User: A cysteine, the second in a Cys-x-x-Cys motif, marks this site on an HMA domain-containing protein from Acidobacteriaceae. How does the nanobody meet it?

Target: MFRRKFLQLATLASAGALAPMDALATVKTATYHVKGFSCITCATGLDTMLAKEKGIQSSKSTYPEGLVKVAYDPKQTNERSIVAFITDLGFTVDSNPA

Starting nanobody: EVQLVESGGGLVQAGESLRLSCAASGSIASYSSAGWYRQPPGKQREGVAAINIFGGTEYAESVKGRFAISKANAKNTVYLQMNSLRPEDTAVYYCKVRERGVDYWGQGTQVTVSS

Co-folded model of the target and the binder:
Amino acid sequence: MFRRKFLQLATLASAGALAPMDALATVKTATYHVKGFSCITCATGLDTMLAKEKGIQSSKSTYPEGLVKVAYDPKQTNERSIVAFITDLGFTVDSNPA
Amino acid sequence: EVQLVESGGGLVQAGESLRLSCAASGSIASYSSAGWYRQPPGKQREGVAAINIFGGTEYAESVKGRFAISKANAKNTVYLQMNSLRPEDTAVYYCKVRERGVDYWGQGTQVTVSS
Repeated sequence: MFRRKFLQLATLASAGALAPMDALATVKTATYHVKGFSCITCATGLDTMLAKEKGIQSSKSTYPEGLVKVAYDPKQTNERSIVAFITDLGFTVDSNPA
Repeated sequence: EVQLVESGGGLVQAGESLRLSCAASGSIASYSSAGWYRQPPGKQREGVAAINIFGGTEYAESVKGRFAISKANAKNTVYLQMNSLRPEDTAVYYCKVRERGVDYWGQGTQVTVSS
């Protein structure tokens, strides 16, 4: 029943319009203990900068504890790149989650 | 081409204060982090203080409560206020600035603390 309607509406489905959306659904999370959180805006600032990075879906940084939780797409980025980015902003990352 | 020039070093007695300055010249991006390092006589260079792009700070345990790092972005200058100086603080002090993954180092300034 549904296949019949799909075939009628999407003759040849213009297959070029179909993307493998399932490959973009994968999300991993990582948690880091980060030093350098001595300002109120450190947490908000770090989250803002992380949100601009490719492969980062979300982050939550907690002041003053320096707990940084990051949700990312492992096909676009990895923990090594995330830690390098945080370090490049002048923070120190104490833990290296697997 | 970023050039860093440290100043403010010298000879002081234990318990006194010094303020180091590190002025950047040439072109510099607005997103810089910075730090101070020191090399005591006969020892490896060690981290002293760091300031991140948002102004958050970190200190070596041996200087916490005595040293304060700050920066004046409008002047492209990083400072290290050093209070209650001790003979073990004797070292060549270097500033470092990081911009877009590249580290720039100053030439160093001597700080000598006599008892």

Reply: Every structure and binding effect here is computed, not measured. Numbering runs sequentially along each chain, without an antibody scheme.

In the binder's CDR2, Phe54 rests against that cysteine, target Cys42, while Asn52, Ile53, Thr57 and Glu58 engage the surrounding surface. From CDR3, Arg98 and Gly101 reach target Asp88. This design is the first incumbent, the best so far, on which substitutions are made.

User: Does Asn52→Val improve binding over the incumbent?

Reply: No, predicted binding declines sharply. Binder Asn52 hydrogen-bonds to the backbone of target Gly36 and lies against Gly90 and Phe91. With valine, no reliable binding arrangement emerges, perhaps because its side chain cannot make that bond.

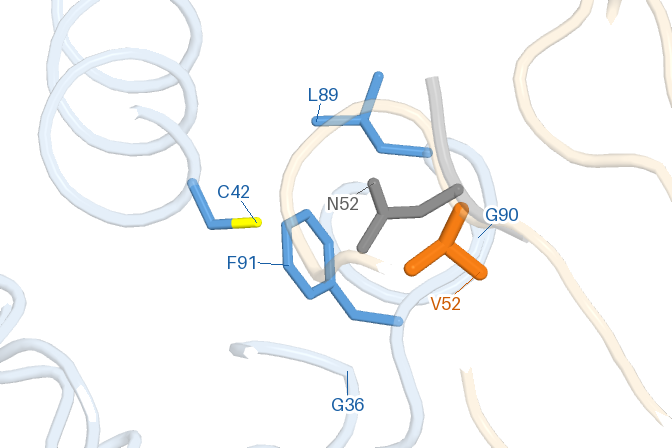
Asn52→Val overlaid on the incumbent's pose, with the old side chain gray, the new one orange, and target residues including Gly36, Gly90 and Phe91 blue. The close-ups each come from a single predicted structure, whose polar contacts are dashed; the discussion ignores those that don't recur across predictions.

User: Gain, loss or no change from Gly101→Arg?

Reply: A predicted gain, and this variant becomes the incumbent. The CDR3 position keeps its backbone hydrogen bond to target Asp88 and now also leans against that residue. A long, positive side chain plausibly suits this acidic spot.

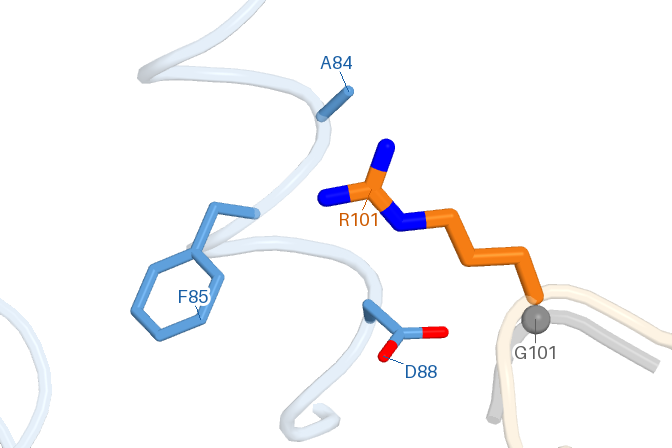
Gly101→Arg beside target Ala84, Phe85 and Asp88.

User: Could Phe54→Ile cost the binder some grip?

Reply: Yes, the modelled grip loosens, so Phe54 stays. Either side chain contacts target Cys42, Gly45, Leu46, Met49 and Phe91, and binder Ile53 even gains contact with target Met49. The contacts alone don't explain the loss, though the larger, flat ring may fill this hydrophobic patch better.

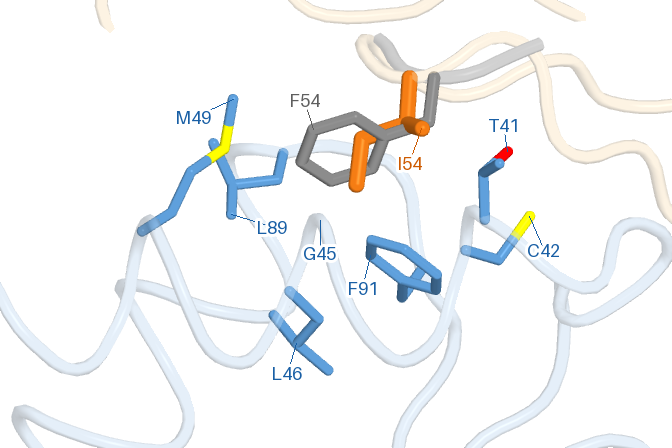
Phe54→Ile among target Cys42, Leu46, Met49 and Phe91.

User: Is Asn52→Tyr likely to hurt the interaction?

Reply: Yes, it is expected to hurt badly, leaving no dependable model of the complex. Tyrosine can hydrogen-bond, but its ring is probably too large for asparagine's place beside target Gly36.

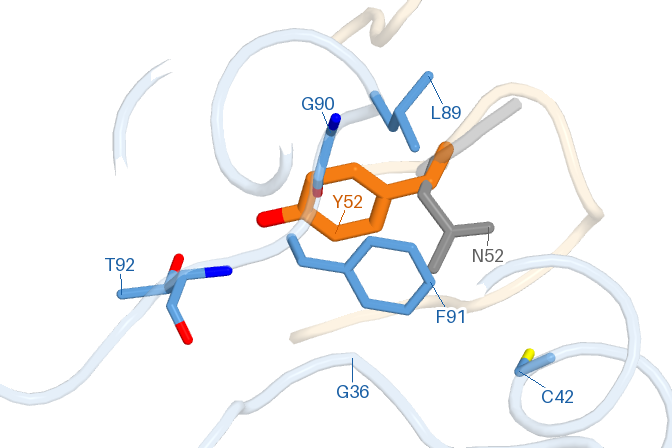
Asn52→Tyr overlaid on the incumbent's pose, near target Gly36, Gly90 and Phe91.

User: Does the variant with Arg98→Glu and Arg100→Tyr retain less affinity than the incumbent?

Reply: Yes, far less predicted affinity, and its placement is uncertain. In the incumbent's CDR3, Arg98 forms a salt bridge with target Asp88, which Arg100 only grazes. Glutamate could turn attraction into repulsion, but the two substitutions' effects can't be separated.

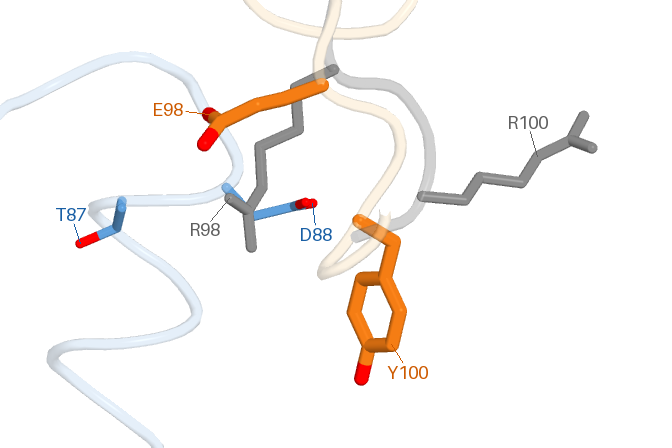
Arg98→Glu and Arg100→Tyr overlaid on the incumbent's pose, near target Thr87 and Asp88.

User: Is binding improved with Asn52→Asp?

Reply: No, computed binding falls steeply, with no convincing docked position. Aspartate has nearly asparagine's shape, but is charged and lacks the amide's hydrogen-bond donor. That suggests the backbone of target Gly36 needs a donor here.

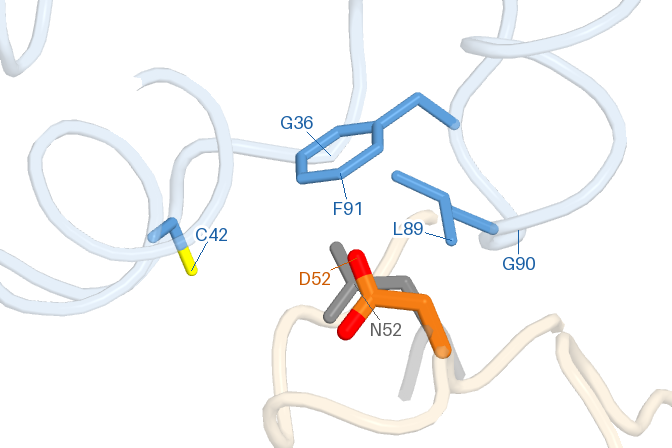
Asn52→Asp overlaid on the incumbent's pose, near target Gly36, Gly90 and Phe91.

User: Gain, loss or no change from Asn52→Trp with Glu58→Asp?

Reply: A large predicted loss, and the binder can't be placed reliably. In the incumbent, Glu58 lies against target Lys35 and hydrogen-bonds to target Thr92. The shorter aspartate might not reach, and tryptophan might crowd Asn52's niche; either could contribute.

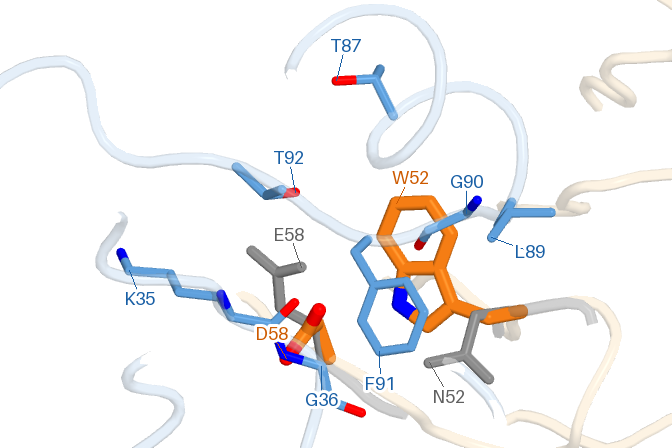
Asn52→Trp and Glu58→Asp overlaid on the incumbent's pose, near target Lys35, Gly36 and Thr92.

User: Could Ser33→Ala weaken the binder's hold?

Reply: No, the modelled hold stays about the same, and the incumbent stands. Both versions of this CDR1 residue merely brush target Asp88, Leu89 and Gly90, so the hydroxyl seems dispensable. Binder Arg98 gains a hydrogen bond to the backbone of target Thr87, without evident benefit.

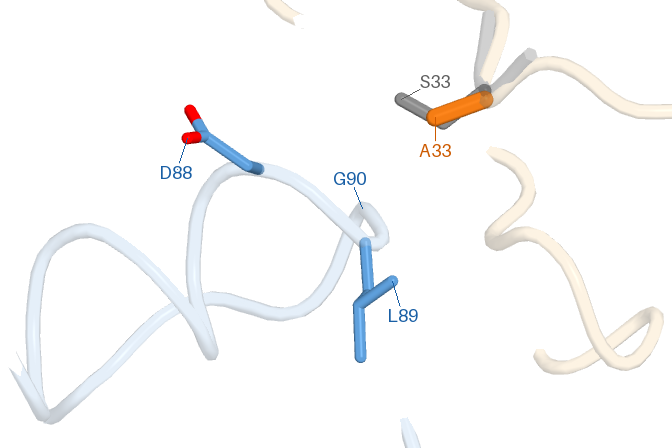
Ser33→Ala beside target Asp88, Leu89 and Gly90.

User: Is Ser33→Gly with Thr57→Asp likely to hurt?

Reply: No, the pair is predicted to help, and both carry forward. Binder Gly33 makes a backbone-to-backbone hydrogen bond with target Asp88, perhaps because losing the side chain allows a closer approach. In CDR2, Asp57 keeps threonine's backbone and side-chain hydrogen bonds to target Ser38. Binder Arg98 and Arg101 also gain contact with target Thr87 and Ala84, respectively. Neither substitution can be credited alone.

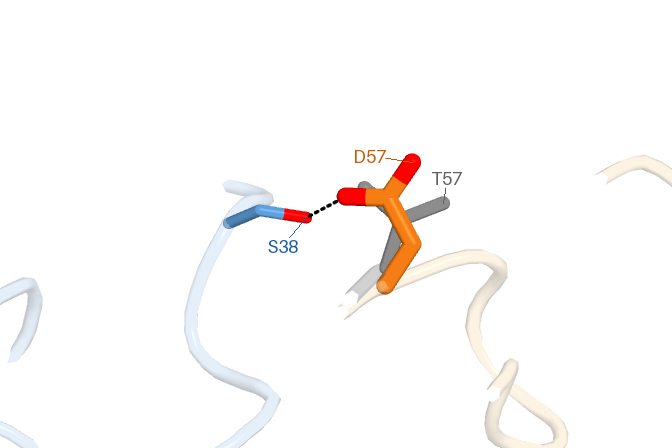
Thr57→Asp beside target Ser38.

User: Does Ser32→Thr with Ile53→Glu leave less affinity?

Reply: Yes, much less by prediction, with no trustworthy bound arrangement. Binder Ser32, in CDR1, only skims target Asp88 and Leu89, whereas Ile53 nestles against that leucine and bonds to it backbone to backbone. A charge may suit this hydrophobic neighbour poorly, though threonine could share the blame.

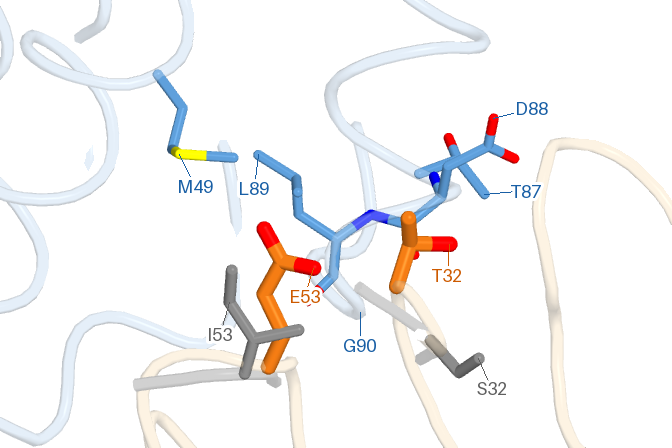
Ser32→Thr and Ile53→Glu overlaid on the incumbent's pose, near target Met49, Asp88 and Leu89.

User: Does Gly56→Asn with Arg98→Pro improve on the incumbent?

Reply: No, expected binding drops greatly, and the complex is unresolved. Proline cannot reproduce binder Arg98's salt bridge to target Asp88 and may distort CDR3. In CDR2, Gly56 lightly touches target Gly36, Ser38, Cys39 and Cys42, where asparagine might not fit.

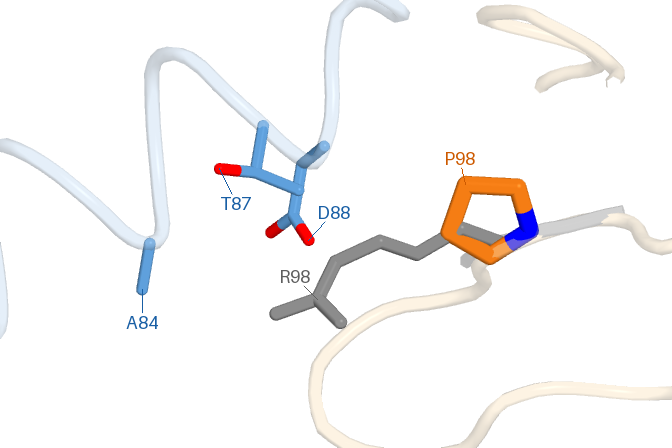
Arg98→Pro overlaid on the incumbent's pose, near target Ala84, Thr87 and Asp88.

User: Gain, loss or no change from Ser32→Gly with Ala50→Leu?

Reply: A computed gain, so both join the incumbent. Binder Gly32 grazes target Asp88 and Leu89 just as serine does. In CDR2, Leu50 just reaches target Gly90 and Thr92, whereas alanine has no steady contact. Such faint contacts don't explain the gain or show which substitution matters.

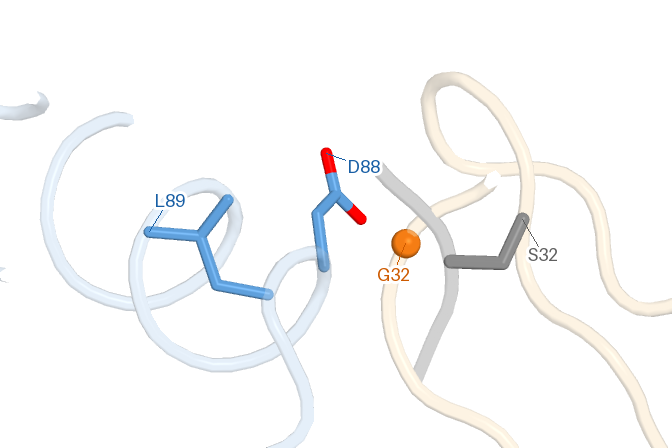
Ser32→Gly beside target Asp88 and Leu89.

User: Could Gly32→Met with Gly56→Met cost some grip?

Reply: Yes, the predicted grip loosens drastically, and no clear binding mode remains. Binder Gly32 skirts target Asp88 and Leu89, while Gly56 skirts the target's cysteine motif. A long side chain at either position could crowd the interface or alter a loop shape that glycine permits.

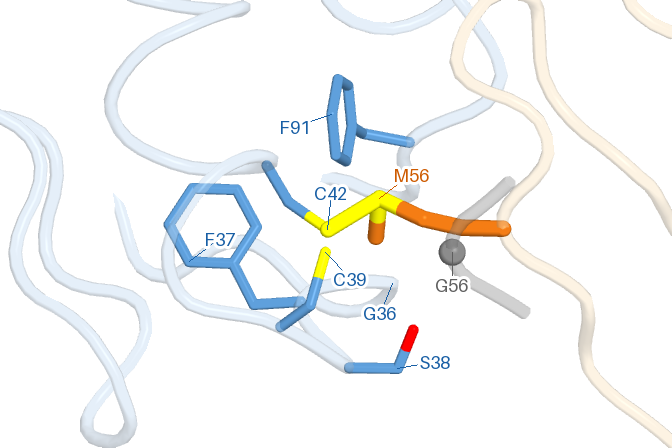
Gly56→Met overlaid on the incumbent's pose, near target Gly36, Ser38, Cys39 and Cys42.

User: Would Gly33→Asn with Ile53→Glu harm the interaction?

Reply: Yes, the modelled harm is severe. Binder Asn33 replaces glycine's backbone-to-backbone bond with side-chain hydrogen bonds to the backbone of target Thr87 and Asp88, and presses against Leu89 and Gly90. Binder Glu53 keeps isoleucine's contacts with target Leu89 but loses Met49, and binder Arg98 no longer packs against target Asp88. The new bonds apparently don't offset the losses, though neither substitution is isolated.

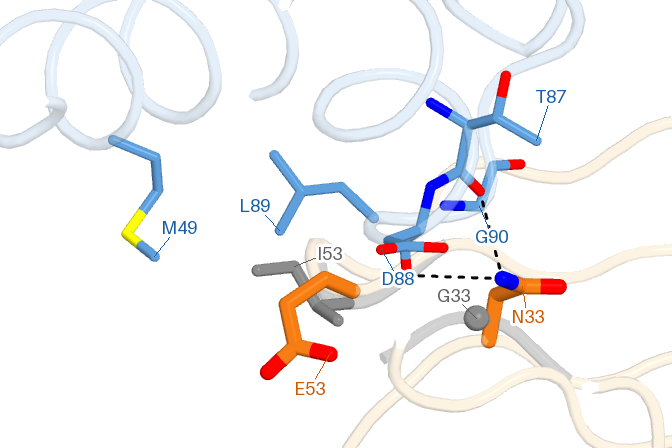
Gly33→Asn and Ile53→Glu beside target Met49, Thr87, Asp88 and Leu89.

User: Does the Asn52→Gln variant retain less affinity?

Reply: Yes, its computed affinity is far lower, and its position on the target is doubtful. Glutamine keeps the amide but adds a methylene, probably pushing it out of line with target Gly36.

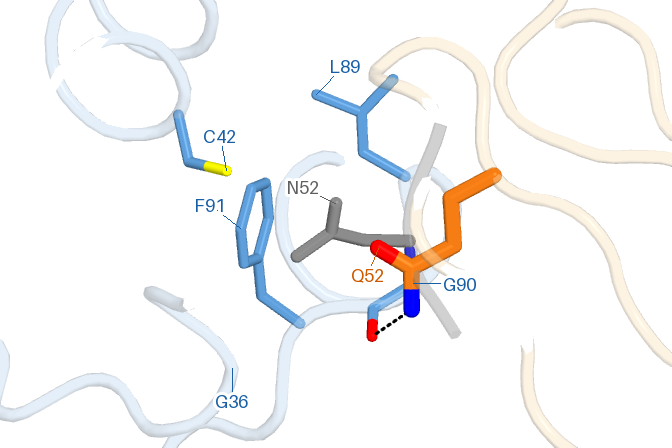
Asn52→Gln beside target Gly36, Gly90 and Phe91.

User: On the current incumbent, does Asn52→Tyr improve binding?

Reply: No, predicted binding again declines sharply, without a credible complex. Binder Asn52 still meets target Gly36, Gly90 and Phe91, and the intervening substitutions apparently make no room for a ring.

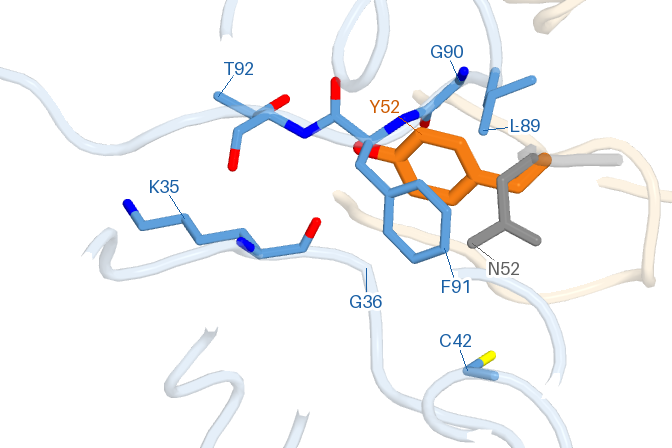
Asn52→Tyr overlaid on the incumbent's pose, near target Lys35, Gly36 and Phe91.

User: Gain, loss or no change from Arg98→His with Arg101→Asn?

Reply: A large modelled loss. Both binder arginines form salt bridges with target Asp88 in the incumbent. His98 still touches that aspartate and hydrogen-bonds to it, but Asn101 scarcely reaches it, losing the backbone bond and the contact with target Ala84. Both salt bridges vanish, so lost charge pairing is a likely cause.

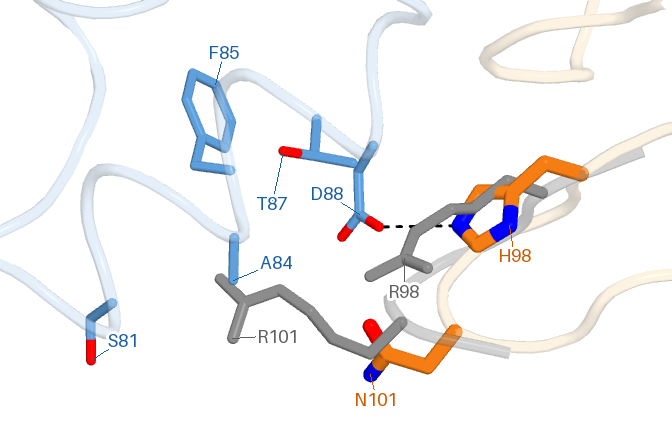
Arg98→His and Arg101→Asn beside target Ala84, Thr87 and Asp88.

User: Which design is best overall?

Reply: The incumbent carrying Ser32→Gly, Ser33→Gly, Ala50→Leu, Thr57→Asp and Gly101→Arg. It is predicted to bind far better than the start, with a confidently modelled interface.

Final nanobody: EVQLVESGGGLVQAGESLRLSCAASGSIASYGGAGWYRQPPGKQREGVALINIFGGDEYAESVKGRFAISKANAKNTVYLQMNSLRPEDTAVYYCKVRERRVDYWGQGTQVTVSS

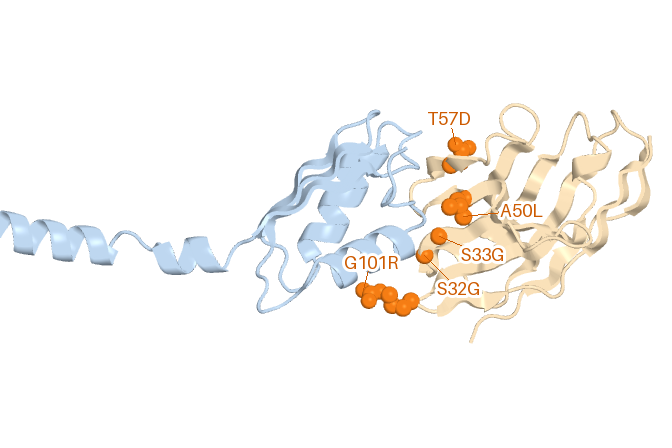
The whole final complex, with the target pale blue, the binder pale orange and side chains that differ from the start as orange spheres.

User: What does this target want from a binder?

Reply: The predictions favor a closely fitted CDR2. Binder Asn52 offers a short, neutral amide to target Gly36, and every replacement tried fares far worse. Binder Phe54 suits the hydrophobic patch around target Cys42 better than isoleucine does, while Ile53 covers target Met49 and Leu89. Binder Asp57 and Glu58 supply hydrogen bonds to target Ser38 and Thr92.

They also favor surrounding target Asp88 with positive side chains at binder positions 98 and 101, plus a backbone bond from Gly33. Support for binder Gly32, Gly33, Leu50 and Asp57 comes only from paired substitutions.

The predictions argue against replacing binder Asn52 or losing the ring at 54. More tentatively, since these changes come in pairs, they disfavor an acid at 53, bulk at 32, 33 or 56, and removing the arginines that meet target Asp88.